# Mutating a nanobody against a CesT family chaperone

The target is a CesT family type III secretion system chaperone from Erwiniaceae.

Target sequence: MAASNALKNLLMPLLQAPGEAAPALEDSDSYTLSLSQDLLLELSETPQEFLTVSCLLDIPQERYDEWETLAILLQSNLLGMEHPPIITGLLIEQKKVILWTRQPFVVMDTQSMKVLVERFARQAEHVQAWLLESVETESVEE

Starting nanobody, numbered sequentially along its chain: EVQLVESGGGLVQAGGSLRLSCVASGIIESFDTVAWYRQPPGNERDWVATILFRATFYADSVKGRFTVSRDNAKNTLYLQMNSLEPEDTATYYCWDGDDNIWGQGTLVTVSS

Predicted starting complex, target first:
């Protein structure tokens, strides 16, 4: 089965009130949730059998040009990361920061997905807000 | 014991706007999964939108026209409805997914 219902089936219990008809969702390899600051959280089955949660963040040119900013982003990927890890990447051609995490569907249930989405969304909004801060404000800190 | 009370329904002409409120009474420490549903006259209850913590998800029929939001200080869930159509006529309910509690509903009537 190419496009499985695994993602939809994992998401549906978070949307469907007990005793009600299932929300009308099209079968899809991905679903998008809205966050603040015009951020979009993508839940996708990519690669097959894996849940991937991702979010593209804007990075102002001034921040992109600052070595210290990029160093801090790299430090977020260190071994002390909380599990499941949320990886920070840089899309050089698009000049975007990407946050992403990936878990096999076989180890996920609705509760763990809810916890992961909540944690991911909080971190995406925090990092986006931090990236949009003025460089002058941050240069005061060591 | 938590109770949900919707308000803000009424009669509005097509193309108009309304803002619905859902106020949670009692002490709520978790209001992480909340949603709006609607029941058109003579029909089953349909899902409208969900807030999962800080992420929102919308039914296709309302995407771009409706916006859910939350004021945690007031334990209040909002539904901003713009560009209303007669097909949006329904009783609107809020649902607390953490406690599986429904409000009593507020009627929205959209005249053509």
């Amino acid at each position: 089965m190419a496009a499985s219902n695994a993602l939809k089936n994992l998401l549906m219990p978070l949307l469907q009130a007990p005793g009600e008809a299932a929300p009308a969702l099209e079968d899809s390899d991905s679903y998008t949730l809205s966050l603040s600051q015009d951020l979009l959280l993508e839940l996708s089955e990519t690669p097959q059998e894996f849940l991937t949660v991702s979010c593209l963040l804007d990075i102002p040119q001034e921040r992109y040009d600052e070595w210290e900013t990029l160093a801090i982003l790299l430090q977020s990927n260190l071994l002390g990361m909380e599990h499941p890890p949320i990886i920070t990447g840089l899309l050089i051609e698009q000049k975007k920061v990407i946050l992403w995490t990936r878990q096999p569907f076989v180890v996920m249930d609705t509760q763990s997905m809810k916890v992961l989405v909540e944690r991911f969304a909080r971190q995406a909004e925090h990092v986006q807000a931090w990236l949009l801060e003025s460089v002058e404000t941050e240069s005061v800190e060591e | 014991e938590v109770q949900l009370v919707e308000s803000g329904g009424g009669l509005v002409q097509a193309g108009g706007s309304l803002r619905l409120s859902c106020v949670a009474s009692g002490i709520i420490e978790s209001f992480d999964t909340v949603a709006w549903y609607r029941q058109p006259p003579g029909n089953e209850r349909d899902w409208v939108a969900t807030i999962l913590f800080r992420a929102t998800f919308y039914a296709d029929s309302v995407k771009g026209r409706f916006t859910v939001s939350r004021d945690n200080a007031k334990n209040t869930l909002y539904l901003q409805m713009n560009s209303l159509e007669p097909e949006d006529t329904a009783t609107y309910y809020c649902w607390d997914g953490d406690d599986n509690i429904w409000g009593q509903g507020t009627l929205v009537t959209v005249s053509s």

All structures and outcomes here are computed predictions, and none comes from an experiment.

## CDR3 and the target loop around Pro18

Q: What is the expected affinity change when binder Trp95 is mutated to Leu?

A: A decrease. Trp95 rests against target Ala17, whereas the Leu variant cannot be placed reliably on the target. The broad ring may be needed there. The starting design remains the template, the best design so far, on which each step is made.

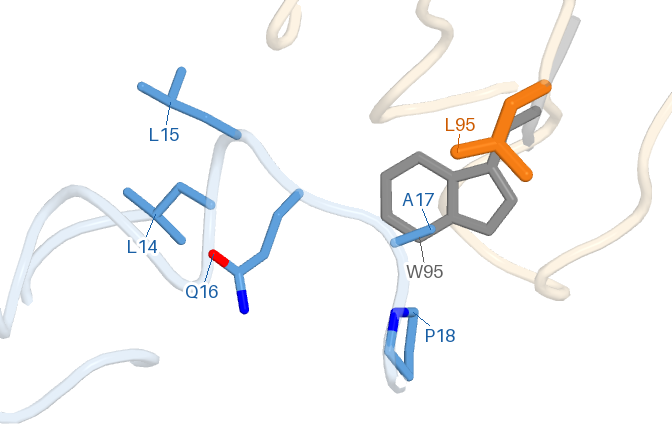
Binder Trp95 (gray) to Leu (orange), with target Leu14 through Pro18 in blue. These views use one predicted model apiece and draw its polar contacts as dashes; the discussion ignores those that don't recur across predictions.

Q: In which direction is binder Asn100 to Leu predicted to shift affinity?

A: Downward; affinity likely drops. Asn100 lies against target Pro18. A hydrophobic side chain might seem a natural partner for proline, but this variant has no dependable modelled complex, so contacts cannot explain the result. Asn100 stays.

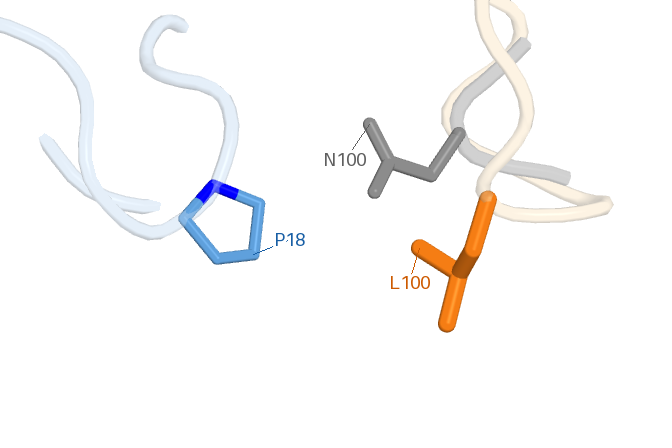
Binder Asn100 to Leu, beside target Pro18.

Q: Is binder Asn100 to Arg a gain, a loss or neutral for predicted binding?

A: A loss. A long, positive side chain replaces the small amide beside target Pro18, and the binder's placement again becomes uncertain. Since Leu also fares worse, the position may prefer something compact and polar. The template is unchanged.

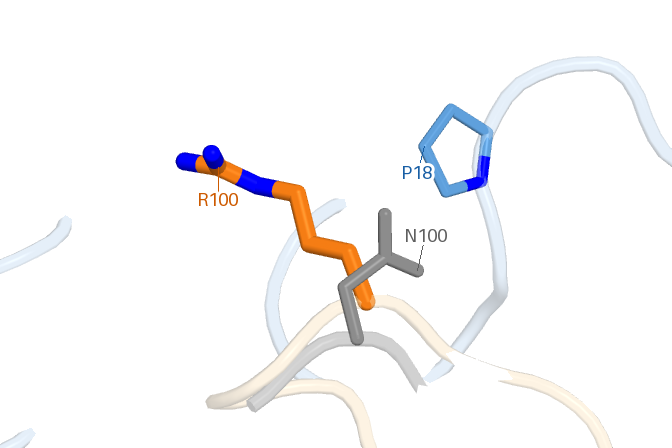
Binder Asn100 to Arg, beside target Pro18.

## CDR2 along the target's helix and strand

Q: What affinity change is expected from binder Arg54 to Ala?

A: A decrease. Arg54 lies along Ala121, Arg122 and Glu125 of a target helix and forms a salt bridge with Glu125. Alanine has neither the reach nor the charge, which may be why no convincing complex emerges. The template keeps Arg54.

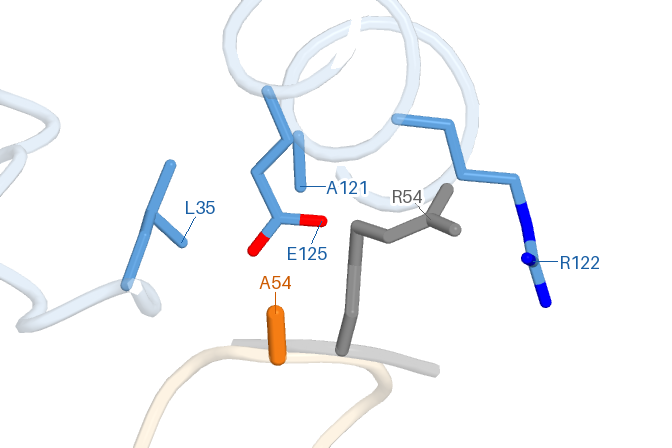
Binder Arg54 to Ala, with target Leu35, Ala121, Arg122 and Glu125.

Q: Which way does binder Phe53 to Gly move predicted affinity?

A: Upward, by a large margin. Phe53 presses against target Glu118, which glycine only grazes. A bulky hydrophobic ring is a poor neighbour for a carboxylate that favors water, so its removal plausibly relieves an unfavorable contact. Gly53 enters the template.

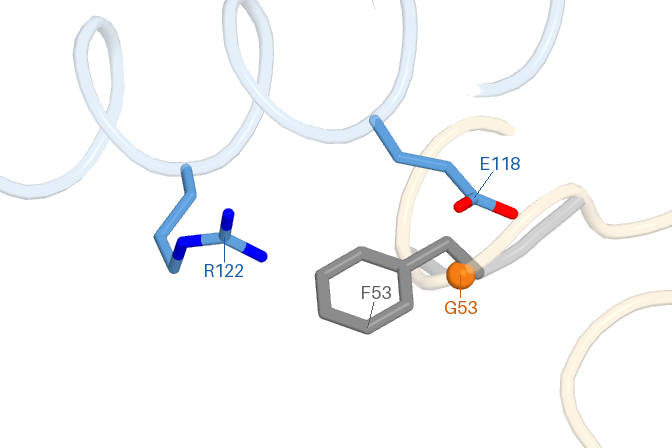
Binder Phe53 to Gly, with target Glu118 and Arg122.

Q: Does binder Phe57 to Trp count as a gain, a loss or neutral for modelled binding?

A: A large loss. Phe57 sits among target Leu15, Leu25, Tyr31 and Leu33. Trp keeps Leu15 and Leu33 and reaches Leu11, but gives up Leu25 and Tyr31. Binder Leu52 also leaves target Leu14 for Lys114, Val117 and Glu118, suggesting that the larger ring changes how CDR2 sits. The mutation is dropped.

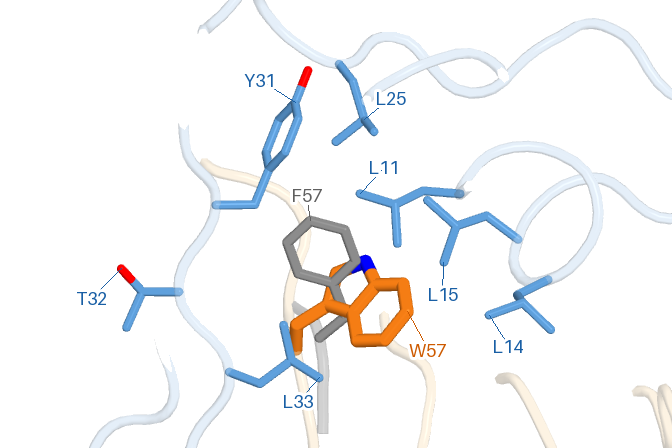
Binder Phe57 to Trp, with target Leu11, Leu15, Leu25, Tyr31 and Leu33.

## CDR1 and target Lys114

Q: What is the expected affinity change for binder Thr33 to Val?

A: A decrease. Thr33 forms a hydrogen bond with target Lys114, while valine merely rests against it. Binder Trp95 also loses contact with target Gln16. Valine has nearly the shape of threonine, so the missing hydroxyl is the likely cause. Thr33 stays.

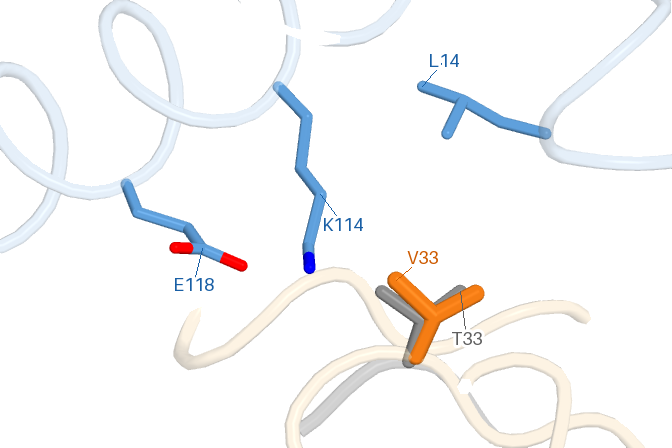
Binder Thr33 to Val, with target Leu14, Lys114 and Glu118.

Q: In which direction is binder Thr33 to Asn predicted to shift affinity?

A: Downward. Although polar, Asn only brushes target Leu14 and Lys114 and does not reproduce the hydrogen bond. The salt bridge from binder Asp98 to Lys114 disappears too. Holding this lysine seems to require a precisely placed polar group, and the template keeps its threonine.

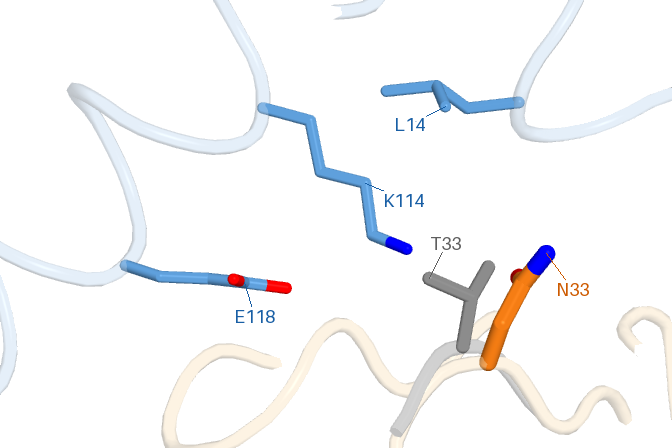
Binder Thr33 to Asn, with target Leu14, Lys114 and Glu118.

## Side-chain packing in CDR2 and CDR3

Q: Is binder Phe57 to Ile a gain, a loss or neutral for predicted binding?

A: A gain. At this step Ile retains target Leu33 but gives up the ring's contacts with Leu15, Leu25 and Tyr31. Contacts alone do not explain the improvement, though a compact hydrophobic side chain may settle more easily against the target strand. Ile57 joins Gly53 in the template.

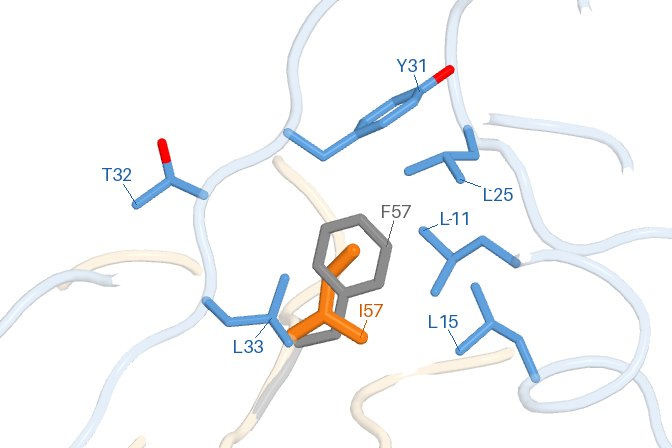
Binder Phe57 to Ile, with target Leu15, Leu25, Tyr31 and Leu33.

Q: What affinity change is expected from binder Trp95 to Leu on this updated template?

A: A decrease. Trp95 now spans target Gln16, Ala17 and Pro18, while Leu reaches only Ala17. The flat indole ring apparently covers this loop as a smaller side chain cannot. Trp95 stays.

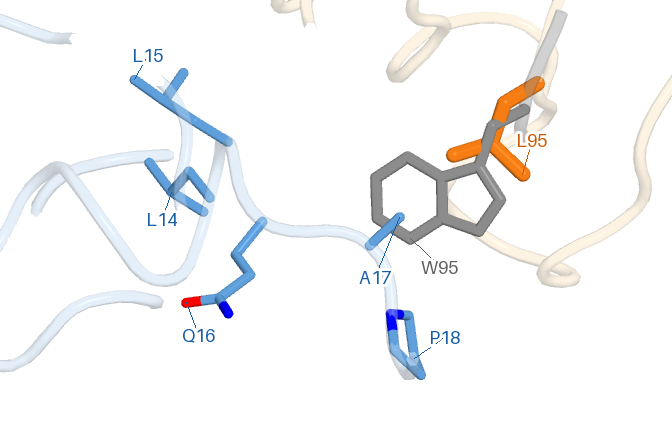
Binder Trp95 to Leu, with target Gln16, Ala17 and Pro18.

Q: Which way does binder Arg54 to Tyr move predicted affinity?

A: Downward. Tyr still touches target Arg122 and Glu125, but loses Ala121 and the salt bridge to Glu125. Taken with the alanine result, this suggests that bulk cannot replace a long, positively charged side chain. The template is unchanged.

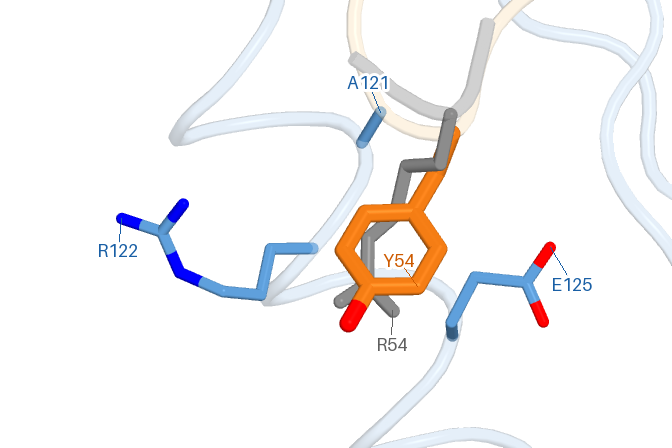
Binder Arg54 to Tyr, with target Ala121, Arg122 and Glu125.

Q: Does binder Ile57 to Tyr count as a gain, a loss or neutral for modelled binding?

A: A large loss. Tyr adds target Leu15, Leu25 and Thr32 to the Leu33 contact. Binder Thr50 and Thr56 gain hydrogen bonds to the backbones of target Leu15 and Ser34, respectively, and binder Leu52 meets target Lys114.

The binder's framework, however, loses ground: Tyr37 gives up its hydrogen bond to the target Leu15 backbone, Trp47 its packing against Leu15, and Arg45 its packing against target Glu20. As with Trp, a large ring here seems to disturb the fit elsewhere, so added local contacts need not help. Ile57 stays.

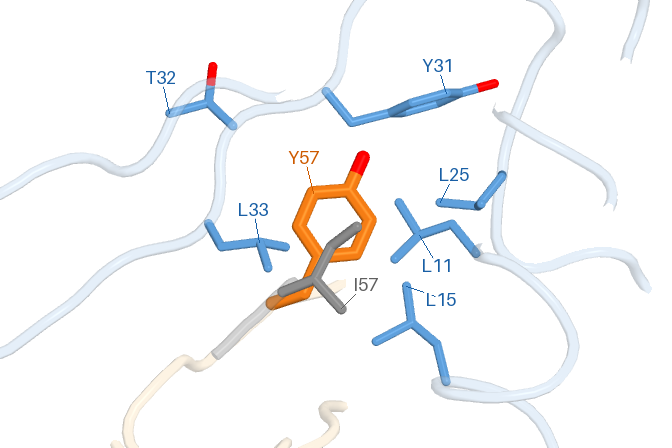
Binder Ile57 to Tyr, with target Leu15, Leu25, Thr32 and Leu33.

## CDR3 and CDR2 around the target helices

Q: What is the expected affinity change for binder Gly97 to His?

A: An increase. Gly97 has no lasting contact with the target. His forms a hydrogen bond to the backbone of target Pro13 and leans on Leu14, which binder Thr33 now touches as well. A ring able both to pack and to hydrogen bond appears well suited to this helix. His97 is carried forward.

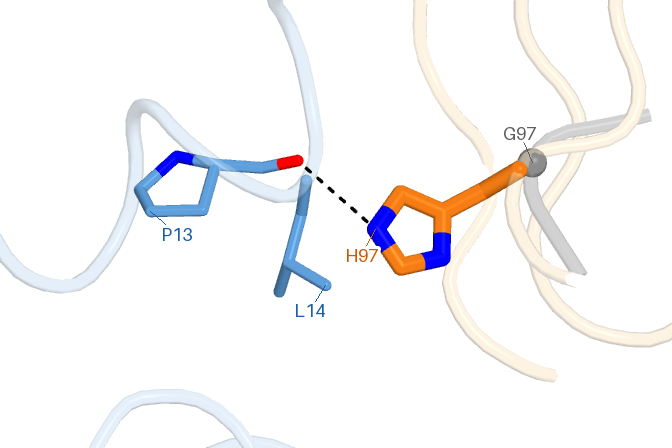
Binder Gly97 to His, with target Pro13 and Leu14.

Q: In which direction is binder Asp98 to Glu predicted to shift affinity?

A: Neither; affinity is likely about the same. Both acids form a salt bridge with target Lys114, whose flexible side chain can probably accommodate the extra length. The template keeps Asp98.

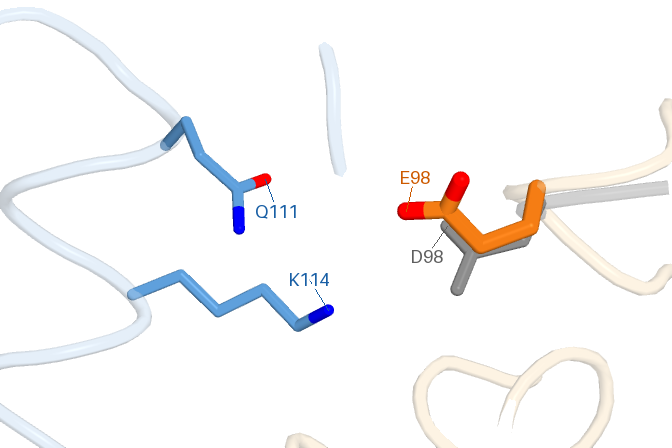
Binder Asp98 to Glu, with target Gln111 and Lys114.

Q: Is binder Trp95 to Phe a gain, a loss or neutral for predicted binding?

A: A loss. Phe keeps target Ala17 and Pro18 but not Gln16. Binder His97 moves onto target Leu15 and Gln16, abandoning its Pro13 hydrogen bond and Leu14 contact, and binder Thr33 also leaves Leu14. The full indole may therefore help position its neighbours as well as cover the loop. Trp95 stays.

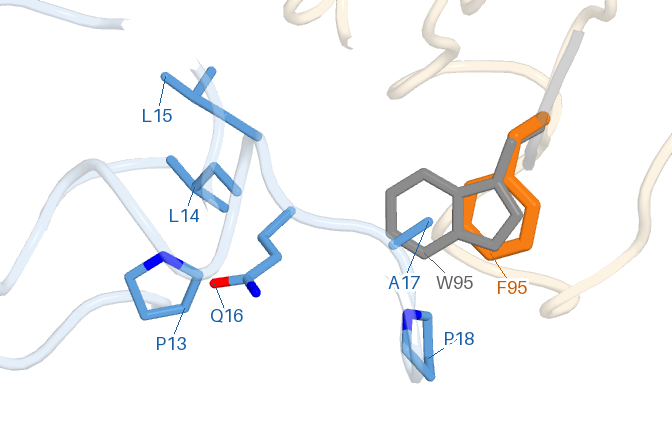
Binder Trp95 to Phe, with target Pro13 through Pro18.

Q: What affinity change is expected from binder Gly53 to Ser?

A: None to speak of. Ser makes fuller contact with target Glu118 than glycine does, without evident benefit. The earlier gain thus probably comes from removing the phenyl ring rather than from glycine's special flexibility. The template keeps Gly53.

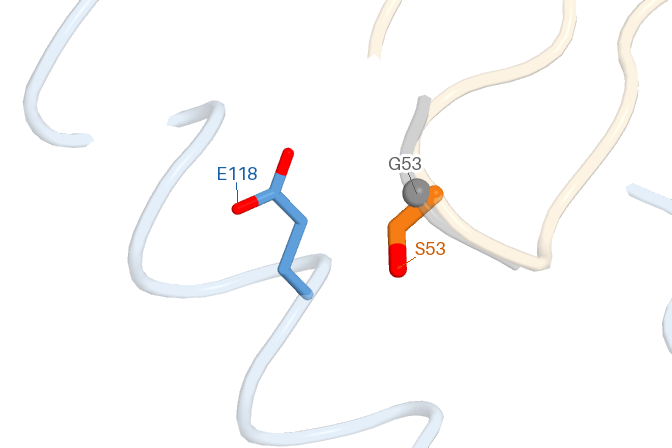
Binder Gly53 to Ser, beside target Glu118.

## The whole interface

The best design combines Phe53 to Gly, Phe57 to Ile and Gly97 to His. It is predicted to bind far better than the start, and its interface is modelled with confidence.

Final sequence: EVQLVESGGGLVQAGGSLRLSCVASGIIESFDTVAWYRQPPGNERDWVATILGRATIYADSVKGRFTVSRDNAKNTLYLQMNSLEPEDTATYYCWDHDDNIWGQGTLVTVSS

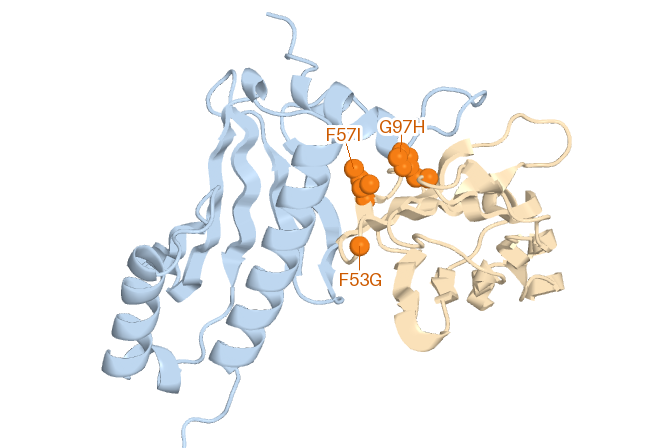
The final complex, with the target in pale blue, the binder in pale orange and the mutated side chains as orange spheres.

The predictions favor a binder that covers target Gln16 through Pro18 with Trp95, keeps Asn100 beside Pro18, and reaches target Pro13 and Leu14 with His97. Binder framework residues Tyr37, Arg45, Trp47 and Trp102 also engage this region, and binder Thr56 pairs backbone to backbone with target Ser34, though no step tests these positions.

On the target's charged helix, the predictions favor the hydroxyl of binder Thr33 for Lys114, accept either acid at binder position 98, and prefer binder Arg54 opposite Glu125. Binder position 53 does best with a small residue beside target Glu118, and position 57 with a compact hydrophobic one against target Leu33. The changes predicted to be worth avoiding in the binder are bulky aromatic rings at 53 or 57, smaller side chains at 95, Leu or Arg at 100, and loss of the Thr33 hydroxyl or the Arg54 charge.